# Design review: an antibody Fv against a Streptomyces protein

Target, an uncharacterized protein in the glnII region of Streptomyces viridochromogenes: MEIWINPACSKCRSAVQLLDAEGADYTVRRYLEDVPSEDEIRQVLDRLGLEPWDITRTQEAEAKELGVKEWARDASARDQWIKALAEHPKLIQRPIITADDGTAVVGRTDEAVRDALSR

Starting Fv: VH: QVQLVESGGGVVRPGRSLRLSCAASGFTGPFADQNWVRQAPGKGLEWVAYIYSGRDFKYYRDSVKGRFTISRDDSKNTLYLQMNSLRTEDTAVYYCARGPFNYDDDDDNSEENIVWGLGTTVTVSS VL: DIVMTQSPLSLSVTPGEPASISCRSSQSLNDLGDNIELDWYLQKPGHSPQLLIYLGSNRASGVPDRFSGSGSGTEYTLKISRVEAEDVGVYYCMQDDMLPKTFGQGTKLEIK

Backbone model:
Amino acid sequence: MEIWINPACSKCRSAVQLLDAEGADYTVRRYLEDVPSEDEIRQVLDRLGLEPWDITRTQEAEAKELGVKEWARDASARDQWIKALAEHPKLIQRPIITADDGTAVVGRTDEAVRDALSR
Amino acid sequence: QVQLVESGGGVVRPGRSLRLSCAASGFTGPFADQNWVRQAPGKGLEWVAYIYSGRDFKYYRDSVKGRFTISRDDSKNTLYLQMNSLRTEDTAVYYCARGPFNYDDDDDNSEENIVWGLGTTVTVSS
Amino acid sequence: DIVMTQSPLSLSVTPGEPASISCRSSQSLNDLGDNIELDWYLQKPGHSPQLLIYLGSNRASGVPDRFSGSGSGTEYTLKISRVEAEDVGVYYCMQDDMLPKTFGQGTKLEIK
């Protein structure tokens, strides 16, 4: 199990505390310091079963500066979104938990974190 | 029942150092959030620093970053704040706060518990 | 940093009457489906702060049901349905969505 975290984010802190309370064995990736490549983002989107606009934090200043809310949300713009996430990792929604079976969740609720543990 | 007691406050001149301690009793869990919060005389609450001991995550407000260090000693169940290069604007009552604790698979996570200490006073004046 | 702005900064209330305190954040504290990391605290005169409301709307253990929290996005409200003498003190909203945790300026509640 791997978790992509920003320690400043309460959802990341809550997810870590829940995993520790459950005695889970997991590794931590601080994705703002160890920035994921476009290929890693593609892989994590496949594991999530989501599209890049589903995991983009559109309220961030960098998202507003890029105008991401005006971008198409379809195959024609998919690479544009992925490039934006790789170049601006603050835009990546967190935490992302990759479960032991190789699937992933966005762990922003206790239910989502517990679901990842059951996989 | 969890109790938190701060100590180590005092009166010092600008540029000096103090170490605050927060001793916990009635609690042995290692994975709670631990915080320092301060309140200047006649002012509101201001968060200062955070530690999560399970992963050694630390975070500081910008105005104290590089001057203050949060740490803990699990064998003494004690939280610390090392305050270096103190300034007059650091004058405040300092509280430690611990919690929340409800991260198990029971439905009790709907009741959040946060425990605060009584505070210790730091005065920085020339 | 997320700035929290409280209104009003001072209240004077007749016992038994309602009170309402608002809190505005400089950015949204929730995404769709997320818990709202907004707490309300009361600091009674001479005491440490005590938690009243967590995750936007949940009452902490031992808090009377006359206290309620509501709101989403950038707008949050604490309501007291009938103010009692024991409710005197300073009320703070606090966001914990992102570190640093930030408090509102405080609202002093007094009894007329």
């Amino acid at each position: 199990m791997e978790i992509w975290i920003n320690p400043a984010c309460s959802k990341c802190r809550s997810a870590v505390q829940l995993l520790d309370a459950e005695g889970a064995d997991y590794t931590v990736r601080r994705y703002l310091e160890d920035v994921p490549s476009e290929d890693e983002i593609r892989q994590v989107l496949d594991r999530l079963g989501l599209e890049p606009w589903d995991i983009t934090r559109t309220q961030e200043a960098e998202a507003k500066e890029l105008g991401v809310k005006e971008w198409a949300r379809d195959a024609s713009a998919r690479d544009q979104w992925i490039k934006a996430l790789a170049e601006h990792p603050k835009l990546i929604q967190r935490p992302i938990i990759t479960a032991d079976d190789g699937t992933a969740v966005v762990g922003r609720t206790d239910e989502a974190v517990r679901d990842a543990l059951s996989r | 029942q969890v109790q938190l007691v701060e100590s180590g406050g005092g009166v010092v001149r600008p540029g000096r150092s103090l170490r605050l301690s927060c001793a916990a009793s009635g609690f042995t869990g290692p994975f709670a959030d631990q915080n320092w919060v301060r309140q200047a005389p006649g002012k509101g609450l201001e968060w200062v620093a955070y530690i999560y001991s399970g992963r050694d995550f630390k975070y500081y407000r910008d105005s104290v970053k590089g001057r203050f260090t949060i740490s803990r000693d699990d064998s003494k169940n004690t939280l610390y704040l090392q305050m270096n290069s103190l300034r007059t604007e650091d004058t405040a009552v300092y509280y430690c706060a611990r919690g929340p604790f409800n991260y198990d698979d029971d439905d009790d996570n709907s009741e959040e518990n946060i425990v605060w200490g009584l505070g210790t006073t730091v005065t920085v004046s020339s | 940093d997320i700035v929290m702005t409280q209104s009003p900064l001072s209240l004077s209330v007749t016992p038994g009457e309602p009170a309402s305190i608002s809190c505005r954040s400089s950015q949204s504290l929730n995404d769709l489906g997320d818990n709202i990391e907004l707490d309300w605290y009361l600091q009674k005169p001479g005491h440490s702060p005590q938690l009243l409301i967590y995750l936007g709307s949940n009452r902490a253990s031992g808090v009377p049901d006359r206290f309620s929290g509501s709101g989403s996005g950038t707008e949050y409200t604490l309501k007291i349905s009938r103010v009692e003498a024991e409710d005197v003190g300073v009320y703070y909203c606090m966001q914990d969505d992102m570190l640093p945790k930030t408090f509102g300026q405080g609202t002093k509640l007094e009894i007329k």

The site centers on the target's Pro7–Cys9 loop and the helix that follows it. VL meets the loop and target Ser10, Lys11 and Arg13, and brings acidic side chains to target Arg57 and Arg108. VH covers target Val16, Gln17 and Asp20 farther along the helix and reaches target Ile5 and Tyr26.

All structures and effects on binding described here are computed, not measured. Numbering is sequential along each chain rather than by an antibody scheme. The template is the best design so far, initially the starting Fv.

## 1. VH 105, VL 99 and VL 101

This design has isoleucine in place of VH Asp105, tryptophan in place of VL Leu99 and tyrosine in place of VL Lys101. The aspartate has no lasting contact, the leucine lies against target Ala8 and Arg13 with a backbone hydrogen bond to Ala8, and the lysine sits near that like-charged arginine.

Predicted affinity decreases sharply. The Fv cannot be placed reliably, so contacts offer no explanation, though tryptophan may be too large for the leucine's space.

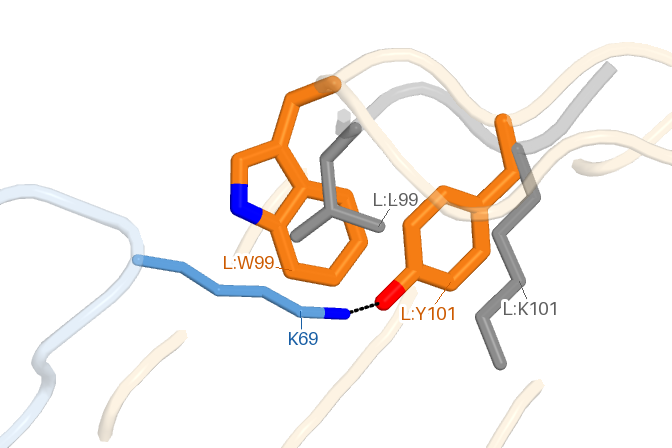
Tryptophan in place of VL Leu99 and tyrosine in place of VL Lys101, with old side chains gray, new ones orange and target Lys69 blue. In every panel, a dashed line is a polar contact in that particular model; the text follows the consensus of the predictions, so the two can differ.

## 2. VH 33 and VH 105

Serine goes in place of VH Asp33, which hydrogen-bonds to target Gln17, and isoleucine in place of the unengaged VH Asp105.

The pair is predicted to boost binding, and this design becomes the template. Serine only grazes target Gln17, while isoleucine rests against target Glu22 and Arg114, its backbone hydrogen-bonding to the arginine. VH Phe101 also reaches target Asp20 and Ala21. Broader CDR-H3 contact and less negative charge near acidic target residues may both help, but neither substitution is isolated.

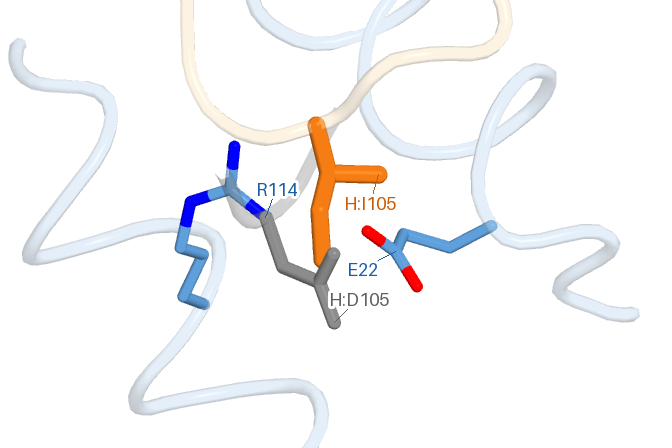
Isoleucine in place of VH Asp105, with target Glu22 and Arg114.

## 3. VH 55, VH 101 and VH 106

Leucine stands in place of VH Arg55, which lies against and hydrogen-bonds to target Tyr26. With it come tyrosine in place of VH Phe101, which touches target Asp20 and Ala21, and asparagine in place of VH Asp106, which has no partner.

The substitutions are predicted to be tolerated, and the template stays. Leucine contacts target Val16 and Tyr26, while tyrosine only skims the helix. Nonpolar contact may compensate for the lost hydrogen bonds.

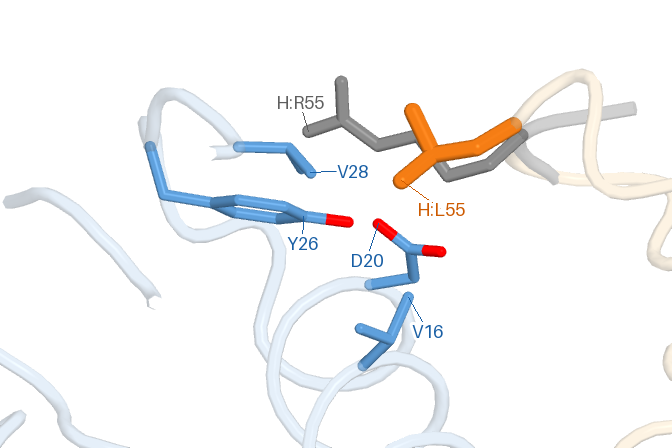
Leucine in place of VH Arg55, with target Val16, Asp20, Tyr26 and Val28.

## 4. VH 52 and VL 97

Methionine goes in place of VH Tyr52, which covers target Val16 and Gln17 and hydrogen-bonds to target Asp20. Glutamate goes in place of VL Asp97, which hydrogen-bonds to target Ser10 and pairs with target Lys11.

This design is predicted to destabilize the complex. Glutamate keeps those interactions and adds a salt bridge to target Arg108. Methionine touches target Arg13 and Val16 but lacks the ring and hydroxyl, making it the likelier cause.

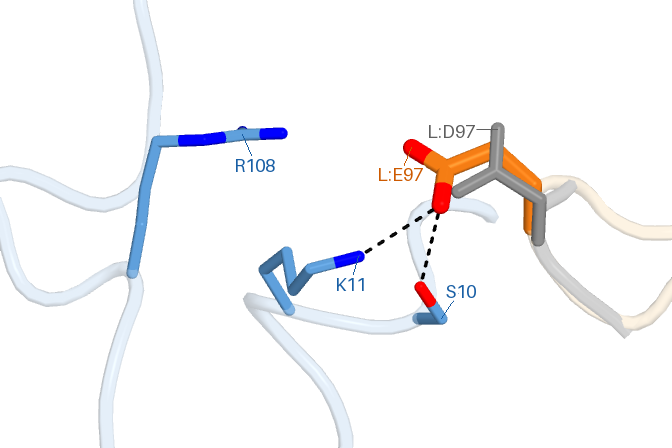
Glutamate in place of VL Asp97, with target Ser10, Lys11 and Arg108.

## 5. VH 52, VH 109 and VL 98

Methionine in place of VH Tyr52, the partner of target Asp20, returns with arginine in place of VH Asn109 and glutamate in place of VL Met98. The asparagine grazes target Gln17, and VL Met98 contacts target Ala8 and Cys9.

Predicted affinity decreases. New salt bridges link the arginine to target Asp110 and the glutamate to target Arg57 and Arg94, although the glutamate also nears target Glu60. These gains apparently cannot make up for the tyrosine.

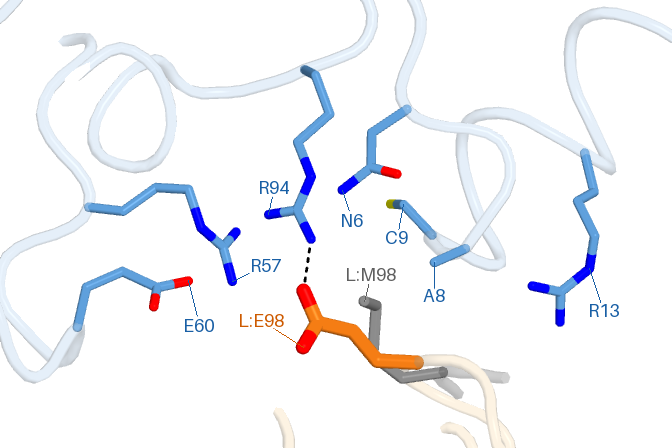
Glutamate in place of VL Met98, with target residues including Ala8, Arg57, Glu60 and Arg94.

## 6. VH 55, VH 109 and VL 34

Here leucine is in place of VH Arg55, glutamate in place of VH Asn109 and glycine in place of VL Asp34. The arginine bonds to target Tyr26, the asparagine grazes target Gln17, and the aspartate touches target Lys11 and pairs with target Arg108.

The combination is predicted to diminish binding. Leucine meets target Val16, Tyr26 and Val28, glutamate finds no partner, and glycine loses the salt bridge. Since design 3 accommodates the leucine, the other substitutions are the stronger suspects.

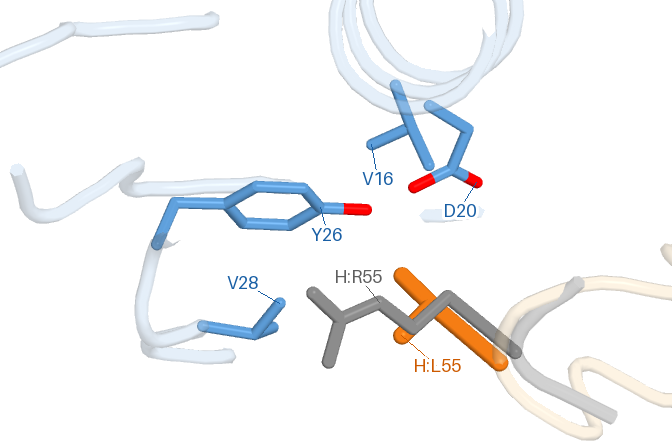
Leucine in place of VH Arg55, with target Val16, Asp20, Tyr26 and Val28.

## 7. VL 33

Proline goes in place of VL Gly33, which brushes target Thr109.

Predicted affinity is essentially unchanged, and the template stays. Proline makes no lasting contact, suggesting that this peripheral position accepts a stiffer backbone without profiting from it.

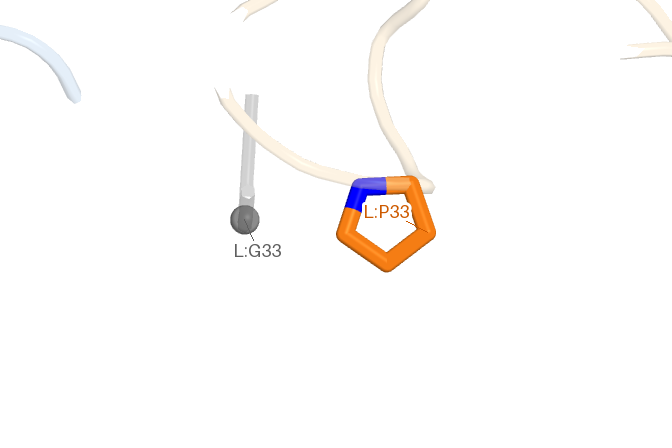
Proline in place of VL Gly33, with no target residue close enough to draw.

## 8. VH 57 and VL 98

Isoleucine appears in place of both VH Phe57 and VL Met98. The phenylalanine nestles among target Ile5, Pro7, Val16 and Arg30, and the methionine contacts target Ala8 and Cys9.

The pair is predicted to be severely damaging. VH Ile57 retains only a glancing contact with target Pro7, VL Ile98 still meets target Ala8, and VH Tyr52 loses its bond to target Asp20. The smaller, branched side chain probably cannot span the patch that the ring covers, though the VL substitution may contribute.

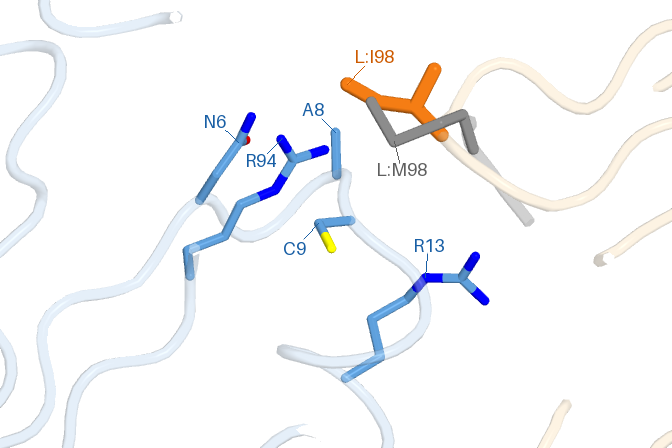
Isoleucine in place of VL Met98, with target Asn6, Ala8, Cys9, Arg13 and Arg94.

## 9. VH 59 and VH 108

Serine goes in place of VH Tyr59, which touches target Ala8, and lysine in place of VH Asp108, which lies near the like-charged target Asp110.

The predicted effect is neutral, and neither is kept. Serine loses the contact, while lysine rests against target Asp110. A small loss may cancel the relief of repulsion, or both may matter little.

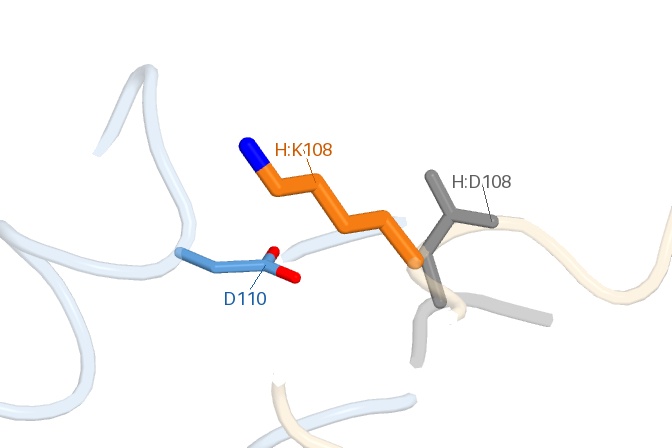
Lysine in place of VH Asp108, with target Asp110.

## 10. VH 50 and VL 99

This design has glutamine in place of VH Tyr50 and isoleucine in place of VL Leu99. Both original residues lie against target Arg13, and the leucine also holds target Ala8.

A large decrease in affinity is predicted. No trustworthy arrangement of the complex emerges, so the cause is uncertain, but the fit around target Arg13 may depend closely on side-chain shape.

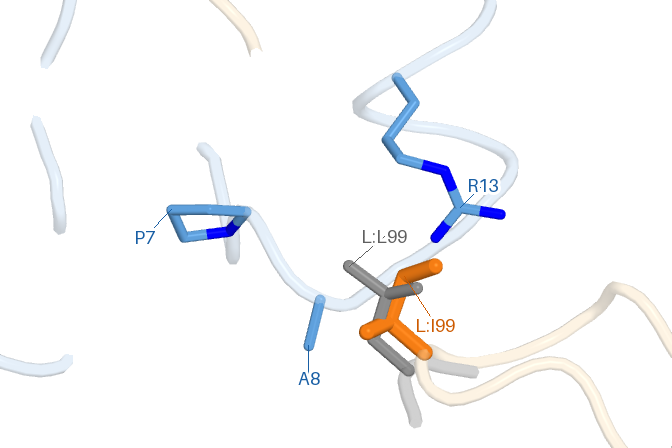
Isoleucine in place of VL Leu99, with target Pro7, Ala8 and Arg13.

## 11. VH 106, VH 108 and VL 98

Asparagine goes in place of the unengaged VH Asp106, phenylalanine in place of VH Asp108 near target Asp110, and glutamate in place of VL Met98 on target Ala8 and Cys9.

Predicted affinity increases slightly, and all three enter the template. Phenylalanine settles among target Ser14, Ala15, Leu18, Thr109, Asp110 and Val113. Asparagine remains free, and glutamate touches target Ala8. Exchanging a repelled charge for a well-surrounded ring is a plausible reason, although that substitution is not tested alone.

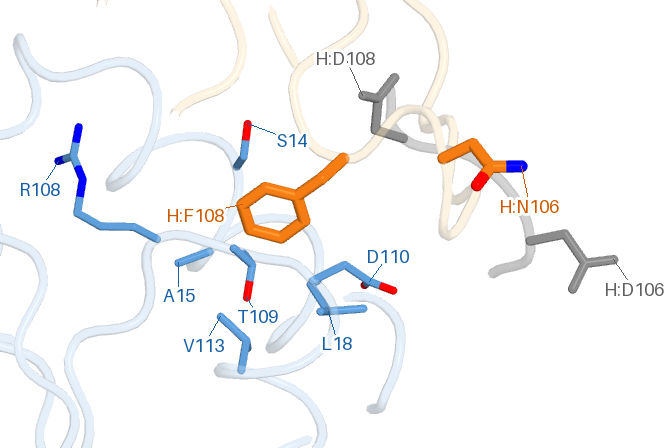
Phenylalanine in place of VH Asp108 and asparagine in place of VH Asp106, with target residues including Ser14, Leu18, Asp110 and Val113.

## 12. VH 107, VL 33 and VL 97

Phenylalanine stands in place of VH Asp107, proline in place of VL Gly33 and glutamate in place of VL Asp97. Of these, only VL Asp97 engages the template's target, through backbone hydrogen bonds to target Ser10.

Predicted binding holds level, so the template stays. Phenylalanine reaches target Gln17, Leu18 and Ala21, proline stays clear, and glutamate keeps a backbone link to target Ser10. The contacts do not explain why the added ring brings no gain.

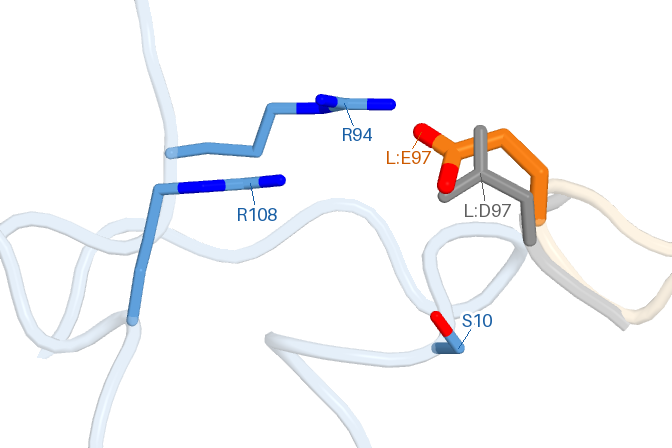
Glutamate in place of VL Asp97, with target Ser10, Arg94 and Arg108.

## 13. VL 31

Threonine goes in place of VL Asp31, which in this template only brushes target Gln59.

The substitution is predicted to be tolerated but is not carried forward. Threonine lightly meets target Arg108, so one marginal contact seems to replace another.

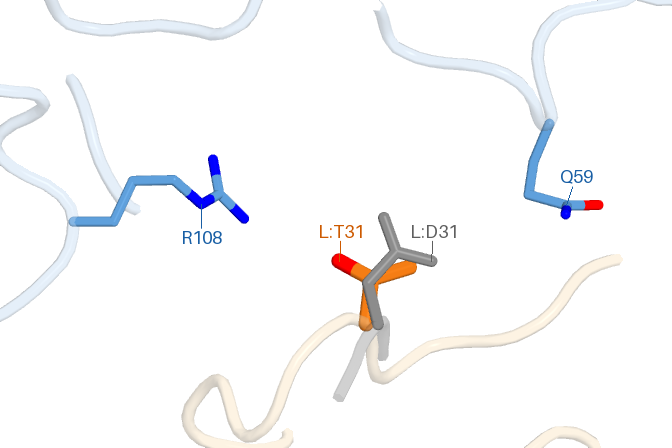
Threonine in place of VL Asp31, with target Gln59 and Arg108.

## 14. VH 109

Tryptophan goes in place of VH Asn109, which now hydrogen-bonds to target Ser14.

Predicted affinity hardly moves, and the template stays. Tryptophan finds no lasting partner. VH Phe31 gains contacts along the target helix while other VH contacts lapse, perhaps balancing out.

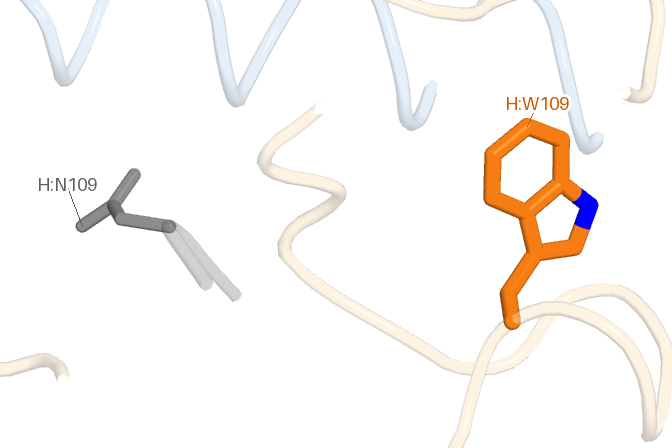
Tryptophan in place of VH Asn109, with no target residue close enough to draw.

## 15. VH 52, VH 109 and VL 35

This design has glutamine in place of VH Tyr52, tryptophan in place of VH Asn109 and glutamine in place of VL Asn35. The original residues hydrogen-bond to target Asp20, Ser14 and Lys11, respectively, and the tyrosine also covers target Val16 and Gln17.

Together they are predicted to diminish binding. The Fv shifts, and VH Gln52 trades the tyrosine's contacts for a bond to the backbone of target Arg13. Tryptophan touches target Ala21, and VL Gln35 keeps its backbone bond. With tryptophan neutral alone, losing the tyrosine is again the likeliest cause.

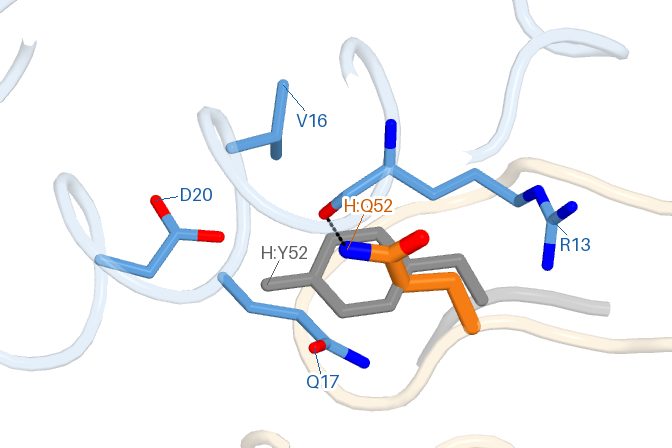
Glutamine in place of VH Tyr52, with target Arg13, Val16, Gln17 and Asp20.

## 16. VH 54 and VH 58

Serine goes in place of VH Gly54, which skims target Asp20, and isoleucine in place of VH Lys58, which has no partner.

The complex is predicted to be about as stable as before, and neither is kept. Serine hydrogen-bonds to target Asp20, while isoleucine stays free. The new bond may merely repay the cost of displacing water.

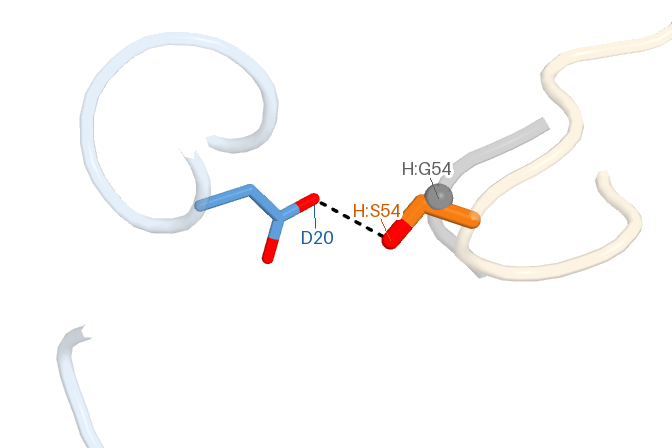
Serine in place of VH Gly54, with target Asp20.

## 17. VL 32

Glycine goes in place of VL Leu32, which makes no lasting target contact.

The substitution is predicted to be slightly advantageous and joins the template. Glycine only grazes target Arg108, and VL Asp34 loses its salt bridge to that residue. The contacts do not explain the gain, though a more flexible loop might.

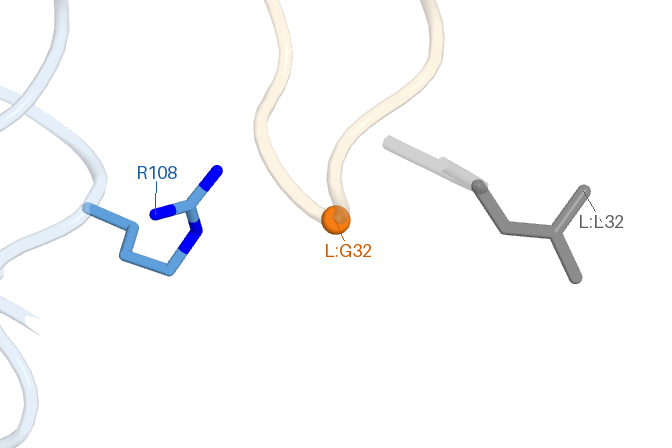
Glycine in place of VL Leu32, with target Arg108.

## The resulting Fv

The best design overall is design 17: VH: QVQLVESGGGVVRPGRSLRLSCAASGFTGPFASQNWVRQAPGKGLEWVAYIYSGRDFKYYRDSVKGRFTISRDDSKNTLYLQMNSLRTEDTAVYYCARGPFNYDINDFNSEENIVWGLGTTVTVSS VL: DIVMTQSPLSLSVTPGEPASISCRSSQSLNDGGDNIELDWYLQKPGHSPQLLIYLGSNRASGVPDRFSGSGSGTEYTLKISRVEAEDVGVYYCMQDDELPKTFGQGTKLEIK

It carries VH Ser33, Ile105, Asn106 and Phe108 with VL Gly32 and Glu98. Its predicted binding is far better than that of the starting Fv, and confidence in the modelled interface is moderate.

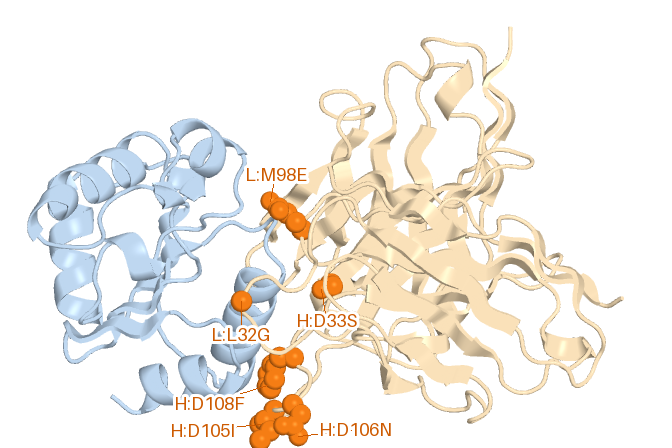
The whole complex, with the target pale blue, the Fv pale orange and side chains that differ from the start as orange spheres.

## What this target wants

The predictions favor an aromatic core in CDR-H2: tyrosine at VH 52 to cover target Val16 and Gln17 and bond to Asp20, and phenylalanine at VH 57 for the patch around target Ile5 and Pro7. They also favor keeping VH Tyr50 and VL Leu99 around target Arg13. Every design replacing one of these residues loses predicted affinity, although always alongside other substitutions. In the model, VL Asp96 supplies the counter-charge for target Arg13, and the backbones of VL 35, 97 and 99 hold target Lys11, Ser10 and Ala8.

Predicted gains accompany a less acidic VH, with serine at 33 beside target Gln17, isoleucine at 105 against target Arg114, and phenylalanine at 108, which ends up on target Gln17, Leu18 and Ala21. Glycine at VL 32 gives the only gain traced to a single substitution, and it is slight. Acidic side chains appear better suited to VL, which faces the target's basic residues.

The predictions argue against trading core aromatics for aliphatic or polar side chains, and against reshaping VL Leu99. Extra salt bridges do not rescue designs lacking VH Tyr52, and a further ring or hydrogen bond elsewhere need not increase predicted affinity.